Biochemist: The target is a DUF317 domain-containing protein from Streptomyces mirabilis: MNGEALRLREWQLGPGQPTLVLEQFSAEEFNLIVDDRADVHFSSKDGRFYLGWFPLGRPGTDGQGWKIADTGTATVRGYHLSFDTETPADIVAAAVARVLETSPRL

The starting binder is a nanobody, numbered sequentially along its chain: DVQLVESGGGLVHPGGSLRLSCAASGRLSDNYTVGWFRQAPGKDREFVAAIILKVDVSYYADSVQGRFTISRDNDKNSVYLQMNSLKPEDTAVYYCAAVFGLIVGTSPSDFDYWGRGTQVTVSS

Predicted starting complex, target first:
Amino acid sequence: MNGEALRLREWQLGPGQPTLVLEQFSAEEFNLIVDDRADVHFSSKDGRFYLGWFPLGRPGTDGQGWKIADTGTATVRGYHLSFDTETPADIVAAAVARVLETSPRL
Amino acid sequence: DVQLVESGGGLVHPGGSLRLSCAASGRLSDNYTVGWFRQAPGKDREFVAAIILKVDVSYYADSVQGRFTISRDNDKNSVYLQMNSLKPEDTAVYYCAAVFGLIVGTSPSDFDYWGRGTQVTVSS
Repeated sequence: MNGEALRLREWQLGPGQPTLVLEQFSAEEFNLIVDDRADVHFSSKDGRFYLGWFPLGRPGTDGQGWKIADTGTATVRGYHLSFDTETPADIVAAAVARVLETSPRL
Repeated sequence: DVQLVESGGGLVHPGGSLRLSCAASGRLSDNYTVGWFRQAPGKDREFVAAIILKVDVSYYADSVQGRFTISRDNDKNSVYLQMNSLKPEDTAVYYCAAVFGLIVGTSPSDFDYWGRGTQVTVSS
């Protein structure tokens, strides 16, 4: 009895299941492309939002596994987020869920 | 509005290389998606490659994957298509196209602005 008595945190590790992220995007609101590298690209039909999943890491990067971007508006700047290939999909899914909490536009 | 001008087309032997250029008349902001399409005689316009400038992400038609590379000029308002290992089947008029937004699309209807095209001929 030792480590348990020290209340050690179990930090989440491993890439997990990418479907936790990918299943959040409906064909009604998003376009989808899967290329020969098995890279997955989503964009919102209004051109404002992009998500990419790069299971083998995006070419020309140091192991970028996920990319998220929003263009912003004429008055409010957009943003970029990225995660390494080793980032747990559960963490990426939480970020995506937070982004998608805004109401869809009709 | 964006005006697009393609250049770099020509005649090349099979196995050869060409680099196409697409110059935009105004500043092509990072909020654009730029694509290349091609049209062979008697065929519909087909998707070749696209780059989403804001995220620097490129994707390709299966028929050109591994042979063609789309890229952006760091210092200029231009996009390139490097075409290697050219085949007679690559013979077509090549069109540069652009659309505002982070658009993941492979249909001509996904793009709003078009150049006039540049001829690429691959012949023995």

Structural biologist: All structures and effects on binding here are computed predictions, not laboratory measurements.

Biochemist: Does Ile103Arg strengthen the nanobody's binding to the target?

Structural biologist: No, predicted binding stays about the same. In CDR3, Ile103 rests against target Gly47. Arginine keeps that contact and adds a hydrogen bond to the backbone of target Lys45, but this brings no clear gain, so the starting design remains the parent.

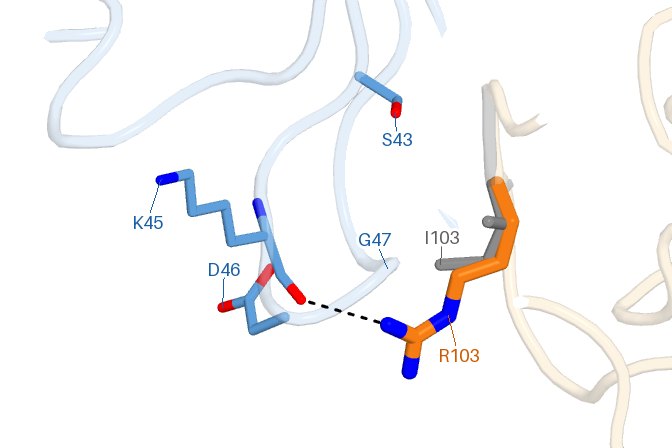
Ile103Arg, with the old side chain gray, the new one orange, and target Ser43, Lys45, Asp46 and Gly47 blue. These views use one predicted model apiece and draw its polar contacts as dashes; the text follows the consensus of the predictions, so the two can differ.

Biochemist: Does Asp56Glu sacrifice binding strength?

Structural biologist: No, strength is predicted to be preserved. This CDR2 residue hydrogen-bonds to target Arg58 through its backbone, which probably explains why a longer side chain matters little. The parent stays.

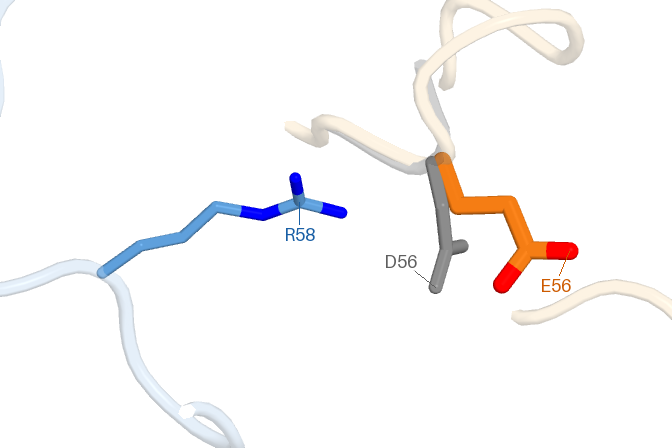
Asp56Glu beside target Arg58.

Biochemist: What is the expected effect of Lys54Ile on binding?

Structural biologist: Essentially none is expected. Lysine and isoleucine both touch target Thr71 from CDR2, so the positive charge seems dispensable. Binder Asn31 and Ile103 lose their contacts with target Thr71 and Gly47, at no evident cost. The mutation is not kept.

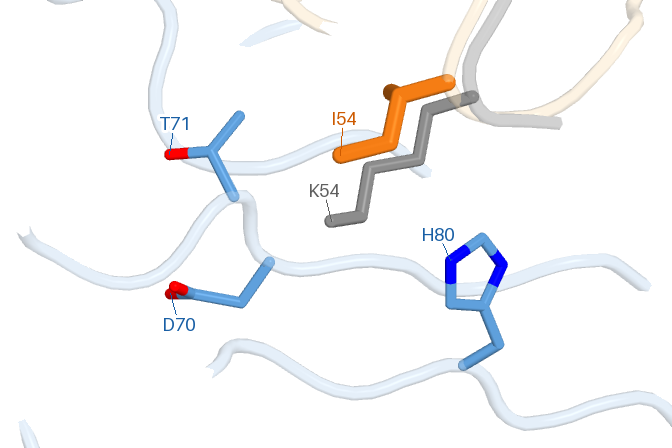
Lys54Ile with target Asp70, Thr71 and His80.

Biochemist: Does Thr106Asp improve binding, or is it a liability?

Structural biologist: It improves predicted binding. Thr106 in CDR3 only grazes target Ile33, whereas aspartate settles against it, while binder Lys54 leaves target Thr71. The closer fit may help, though no salt bridge appears to explain why an acid suits this spot. This variant becomes the parent.

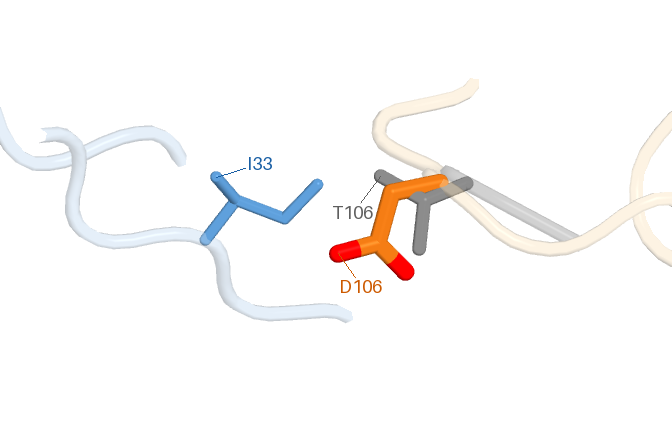
Thr106Asp next to target Ile33.

Biochemist: Is the Val55Thr variant worth synthesizing if my goal is tighter binding?

Structural biologist: No, it is predicted to bind worse. Both residues lie against target Tyr50 and Lys67 and make a backbone hydrogen bond to target Arg58, so the contacts don't explain the drop. Perhaps a hydroxyl in place of a methyl is costly to bury in this parent. Valine stays.

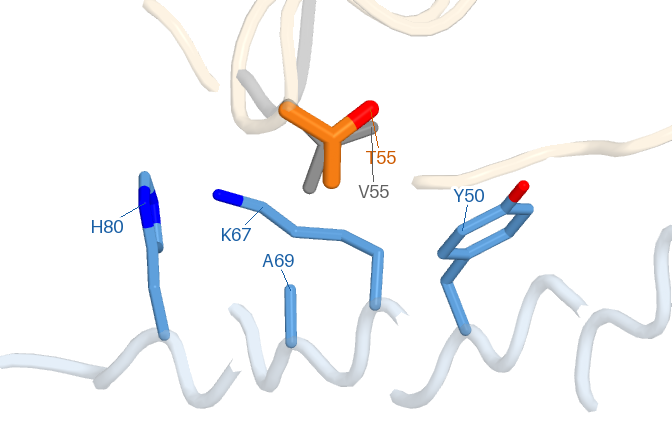
Val55Thr among target Tyr50, Lys67, Ala69 and His80.

Biochemist: Does Asp56Phe/Tyr59Pro/Leu102Tyr strengthen binding?

Structural biologist: No, predicted binding gets far weaker, and the nanobody cannot be placed reliably. In the parent, Tyr59 touches target Ile33 and His41, while Leu102 nestles among target Arg48, Phe49, Tyr50, Ala69 and Thr71. Proline could distort the binder's strand, or tyrosine could crowd the leucine's site, but no single mutation can be blamed. All three are dropped.

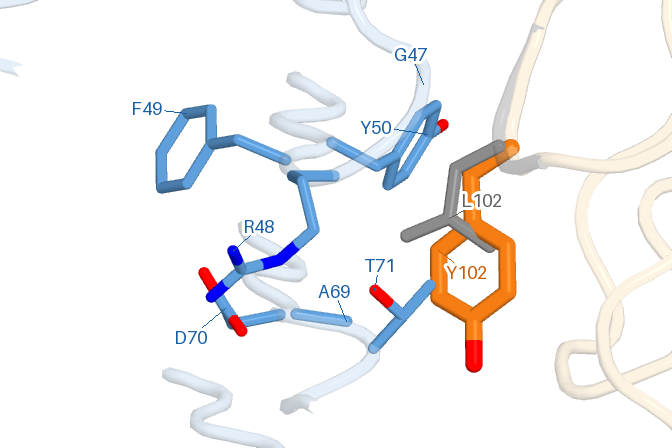
Leu102Tyr laid onto the parent's pose, near target Gly47, Phe49, Tyr50 and Thr71.

Biochemist: Does Leu102Ile sacrifice binding strength?

Structural biologist: No, modelled strength is preserved. Isoleucine keeps the backbone-to-backbone hydrogen bond with target Gly47 and still touches target Tyr50 and Thr71, though the leucine's other contacts go, including a backbone bond to target Ser43. A hydrophobic side chain of this size apparently suffices. The parent keeps leucine.

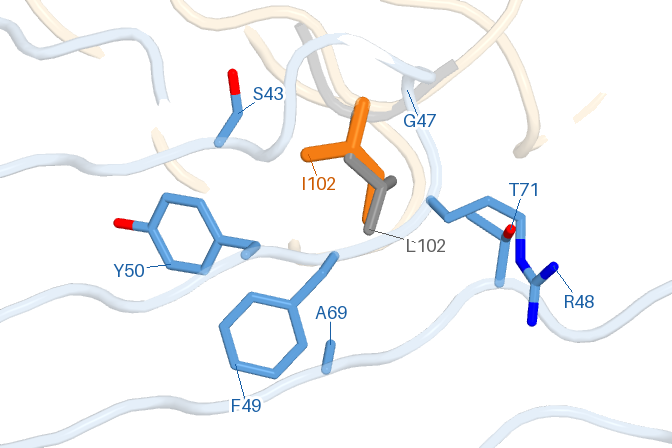
Leu102Ile with target Ser43, Gly47, Tyr50 and Thr71.

Biochemist: What effect should I expect from Lys54Tyr/Ile103Arg?

Structural biologist: It is expected to enhance binding greatly, and it becomes the parent. Lys54 touches only target His80, whereas tyrosine spreads across target Ala69, Asp70, Thr71 and His80 and hydrogen-bonds to the Asp70 backbone. Arg103 again reaches the backbone of target Lys45. Since Ile103Arg alone is neutral in the starting design, the broad aromatic ring is the likelier contributor, although the two may cooperate.

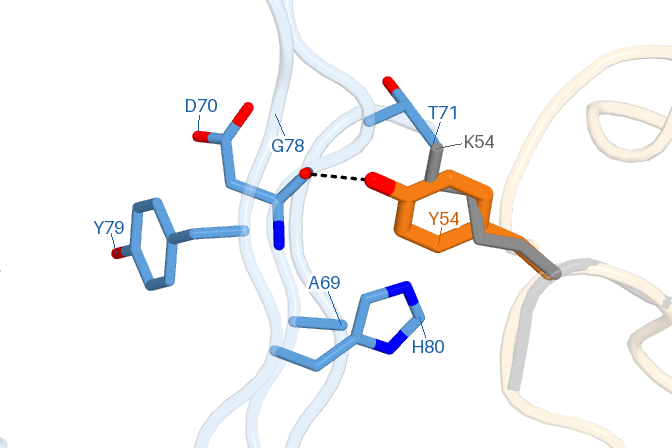
Lys54Tyr beside target Ala69, Asp70, Thr71 and His80.

Biochemist: Does Tyr54Arg improve binding, or is it a liability?

Structural biologist: It's a predicted liability. Arginine retains the bond to the target's Asp70 backbone and the contacts with Asp70, Thr71 and His80, but loses Ala69. That suggests a flat, rigid ring covers this patch better than a flexible, charged chain does. Tyr54 stays.

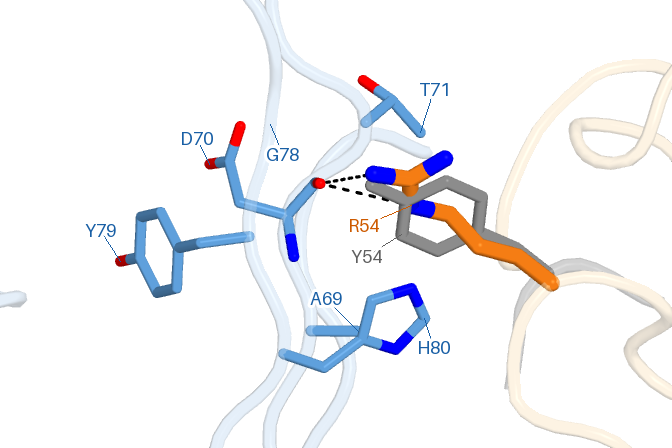
Tyr54Arg with target Ala69, Asp70, Thr71 and His80.

Biochemist: Is Val55Phe worth synthesizing for tighter binding?

Structural biologist: No, it is predicted to bind far worse. Phenylalanine keeps the valine's contacts and adds target Ala69, but binder Tyr54 stops packing against target Asp70, and Leu102 against target Arg48. The bulky ring may disturb its neighbours, though these shifts look modest for so large a drop. It is discarded.

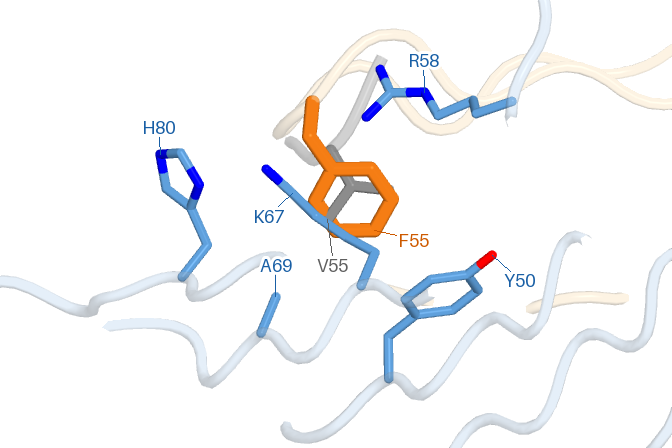
Val55Phe among target Tyr50, Arg58, Lys67 and Ala69.

Biochemist: Does Tyr54Ile/Leu102Arg/Asp106Leu strengthen binding?

Structural biologist: No, computed binding gets much weaker, with no dependable arrangement of the complex. The variant removes the ring lying over target Ala69 to Thr71, puts a charge where leucine meets target Phe49 and Tyr50, and replaces the aspartate beside target Ile33. Any of these could hurt, and the parent stands.

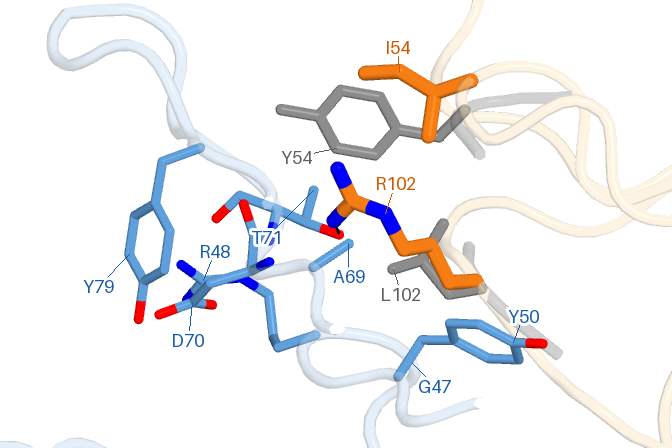
Leu102Arg and Tyr54Ile with target Gly47, Tyr50, Ala69 and Thr71.

Biochemist: Does Val104Ile sacrifice binding strength?

Structural biologist: Yes, the prediction is that strength is lost. Val104 in CDR3 sits on target strand residues Ile33, His41, Ser43 and Tyr50, with its backbone bonded to Ser43. Isoleucine keeps that bond and gains target Asn31, Leu32 and Phe42, but loses Tyr50. The extra carbon may shift it out of a snug seat, so touching more residues need not mean fitting better. Valine is retained.

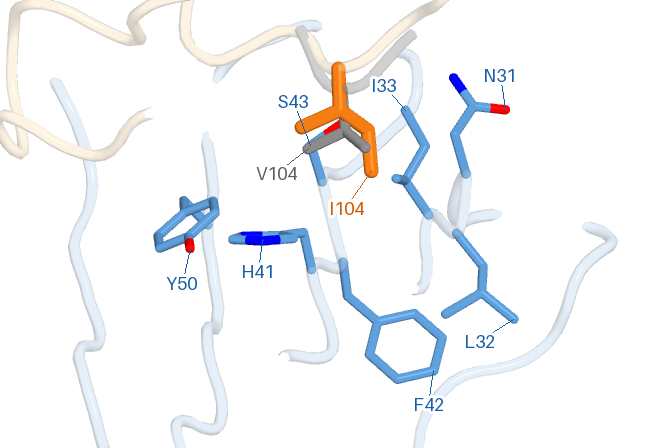
Val104Ile against target Asn31, Ile33, His41, Ser43 and Tyr50.

Biochemist: In short, what is the expected effect of Tyr54Val/Leu102Ala/Arg103Gly?

Structural biologist: It is expected to diminish binding sharply. Val54 reaches only target Thr71, Ala102 keeps just the backbone bond with target Gly47, and Gly103 loses the bond to target Lys45. Shrinking all three side chains strips away much of the packing, which backbone bonding apparently cannot replace. Their separate costs are unknown, and none is kept.

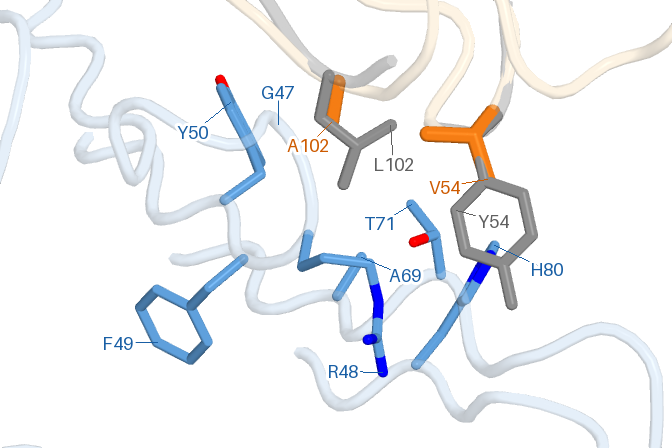
Leu102Ala and Tyr54Val with target Gly47, Tyr50, Thr71 and His80.

Biochemist: Is Leu102Lys/Arg103Tyr/Asp106Tyr an improvement or a liability?

Structural biologist: It's a severe liability in the prediction, which offers no trustworthy pose to read contacts from. Lysine would bring a charge into the leucine's seat by target Phe49 and Tyr50. That is a plausible cause, but the new tyrosines may contribute too. The parent is unchanged.

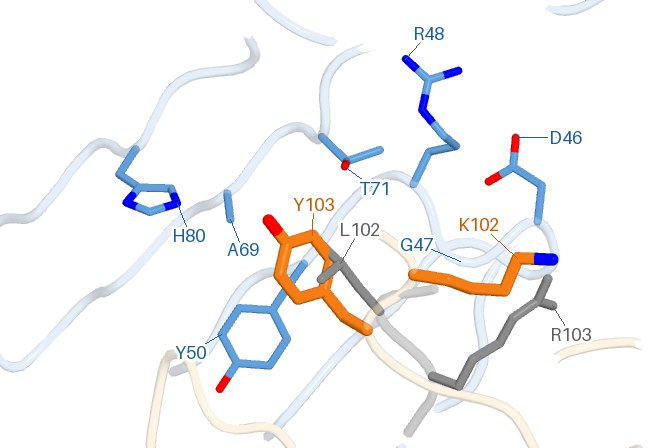
Leu102Lys and Arg103Tyr near target Asp46, Gly47, Tyr50 and Thr71.

Biochemist: Would Leu102Thr be worth making for tighter binding?

Structural biologist: No, it is expected to bind worse. Threonine keeps the backbone pairing with target Gly47 and adds another hydrogen bond to it, yet gives up the packing against target Arg48, Phe49, Tyr50 and Thr71 and the bond to Ser43. With isoleucine tolerated in an earlier parent, this points to a need for hydrophobic bulk. Leucine stays.

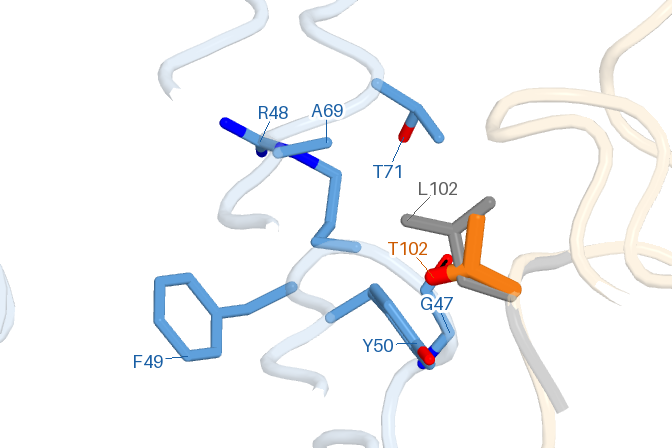
Leu102Thr beside target Gly47, Arg48, Phe49, Tyr50 and Thr71.

Biochemist: Does Arg103Tyr/Val104Ser strengthen binding?

Structural biologist: No, modelled binding gets weaker. Tyr103 preserves the arginine's contacts with target Lys45 and Gly47. Ser104 adds hydrogen bonds to target Asn31, His41 and Ser43 but loses Tyr50, while binder Leu102 slips off target Arg48 and Phe49. New polar bonds must compete with water and may not repay the lost packing, though neither mutation is tested alone. Both are dropped.

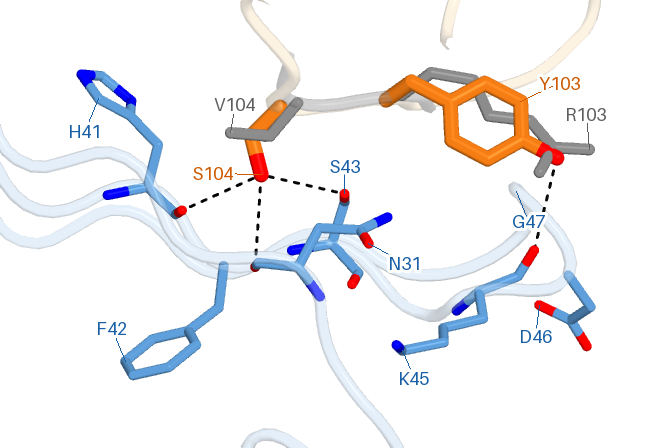
Val104Ser and Arg103Tyr with target Asn31, His41, Ser43, Lys45 and Gly47.

Biochemist: Does Ile52Leu/Val55Thr/Phe100His sacrifice binding strength?

Structural biologist: No, predicted strength improves, and this becomes the parent. Leu52 touches target Tyr50 as isoleucine does, Thr55 keeps target Lys67 and Arg58 but loses Tyr50, and position 100 has no stable target contact before or after. Elsewhere, Arg103 gains a bond to the backbone of target Asp46, Val104 reaches target Asn31, and Leu102 leaves target Arg48. These shifts don't clearly explain the gain. Val55Thr alone is unfavorable in an earlier parent, so its companions may outweigh it or change its surroundings.

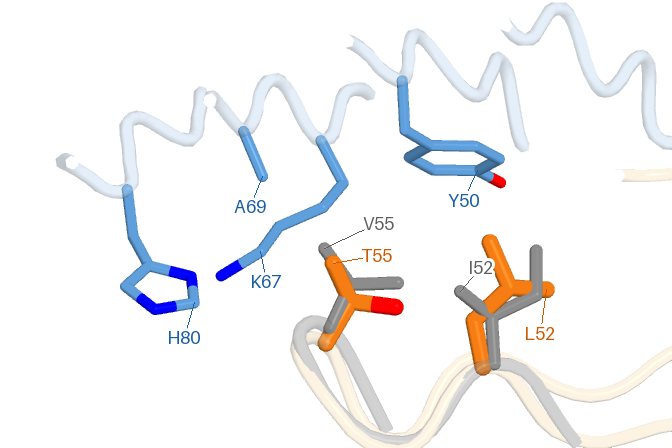
Val55Thr and Ile52Leu near target Tyr50, Lys67, Ala69 and His80.

Biochemist: What is Tyr59Met/Leu102Asp expected to do to binding?

Structural biologist: It is expected to diminish binding greatly, leaving the nanobody's position uncertain. Methionine replaces the ring resting on target Ile33 and His41, and aspartate puts a short, charged group where leucine meets target Phe49, Tyr50, Ala69 and Thr71. Burying that charge is probably costly, but the two effects can't be separated. Neither is carried forward.

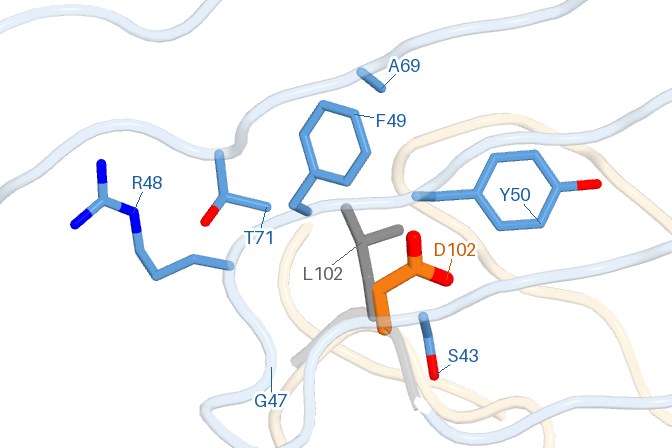
Leu102Asp laid onto the parent's pose, among target Gly47, Phe49, Tyr50, Ala69 and Thr71.

Biochemist: Does Asn31Ser in the binder improve binding, or is it a liability?

Structural biologist: Neither; it is predicted to be neutral. The CDR1 asparagine touches target Thr71, while the shorter serine makes no lasting contact, so that interaction seems to contribute little. The parent keeps asparagine.

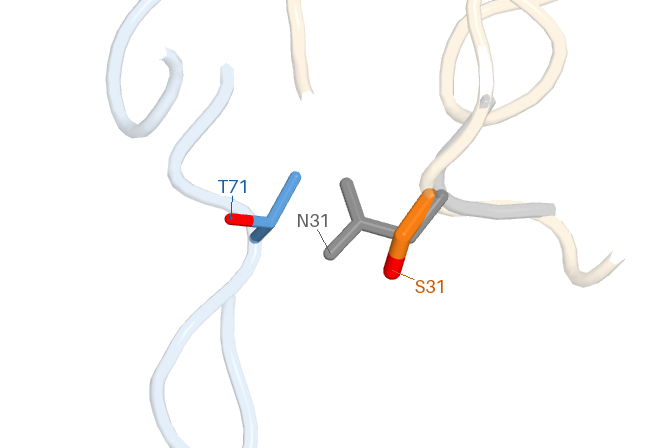
Binder Asn31Ser near target Thr71.

Biochemist: Which design comes out best overall?

Structural biologist: The one carrying Ile52Leu/Lys54Tyr/Val55Thr/Phe100His/Ile103Arg/Thr106Asp. It is predicted to bind far better than the start, with a confidently modelled interface. Its sequence is: DVQLVESGGGLVHPGGSLRLSCAASGRLSDNYTVGWFRQAPGKDREFVAAILLYTDVSYYADSVQGRFTISRDNDKNSVYLQMNSLKPEDTAVYYCAAVHGLRVGDSPSDFDYWGRGTQVTVSS

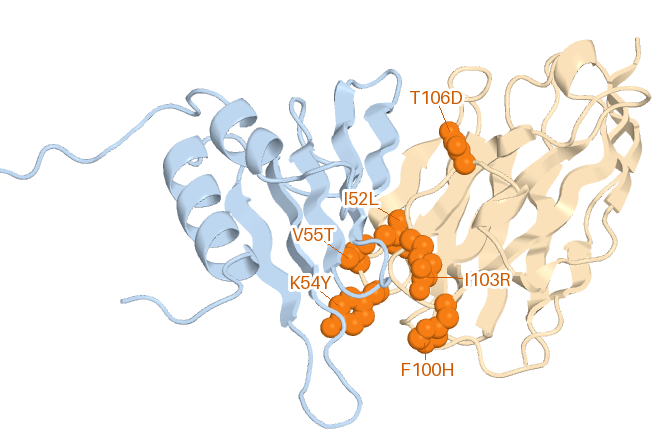
The whole final complex, with the target pale blue, the binder pale orange and the side chains that differ from the start as orange spheres.

Biochemist: So what does this target want from a binder?

Structural biologist: The predictions favor well-fitted packing around backbone hydrogen bonds. In CDR3, that means leucine or isoleucine at 102, paired with target Gly47 and lying against Tyr50 and Thr71, and valine at 104, bonded to target Ser43 and seated on Ile33, His41 and Tyr50. Aspartate is favored over threonine at 106. Arginine at 103 reaches the backbone of the target's Lys45 loop, though it brings no clear gain alone.

In CDR2, they favor tyrosine at 54, covering target Ala69 to Thr71 and His80, and a small residue at 55: valine, or threonine in the company of Leu52 and His100. Binder positions 31 and 56 tolerate conservative changes.

They disfavor arginine at 54, phenylalanine at 55, isoleucine at 104 and a small polar residue at 102. Every variant with a charge at 102 also fares far worse, although each carries other mutations. Extra contacts or hydrogen bonds are a poor reason to give up a side chain that already fits.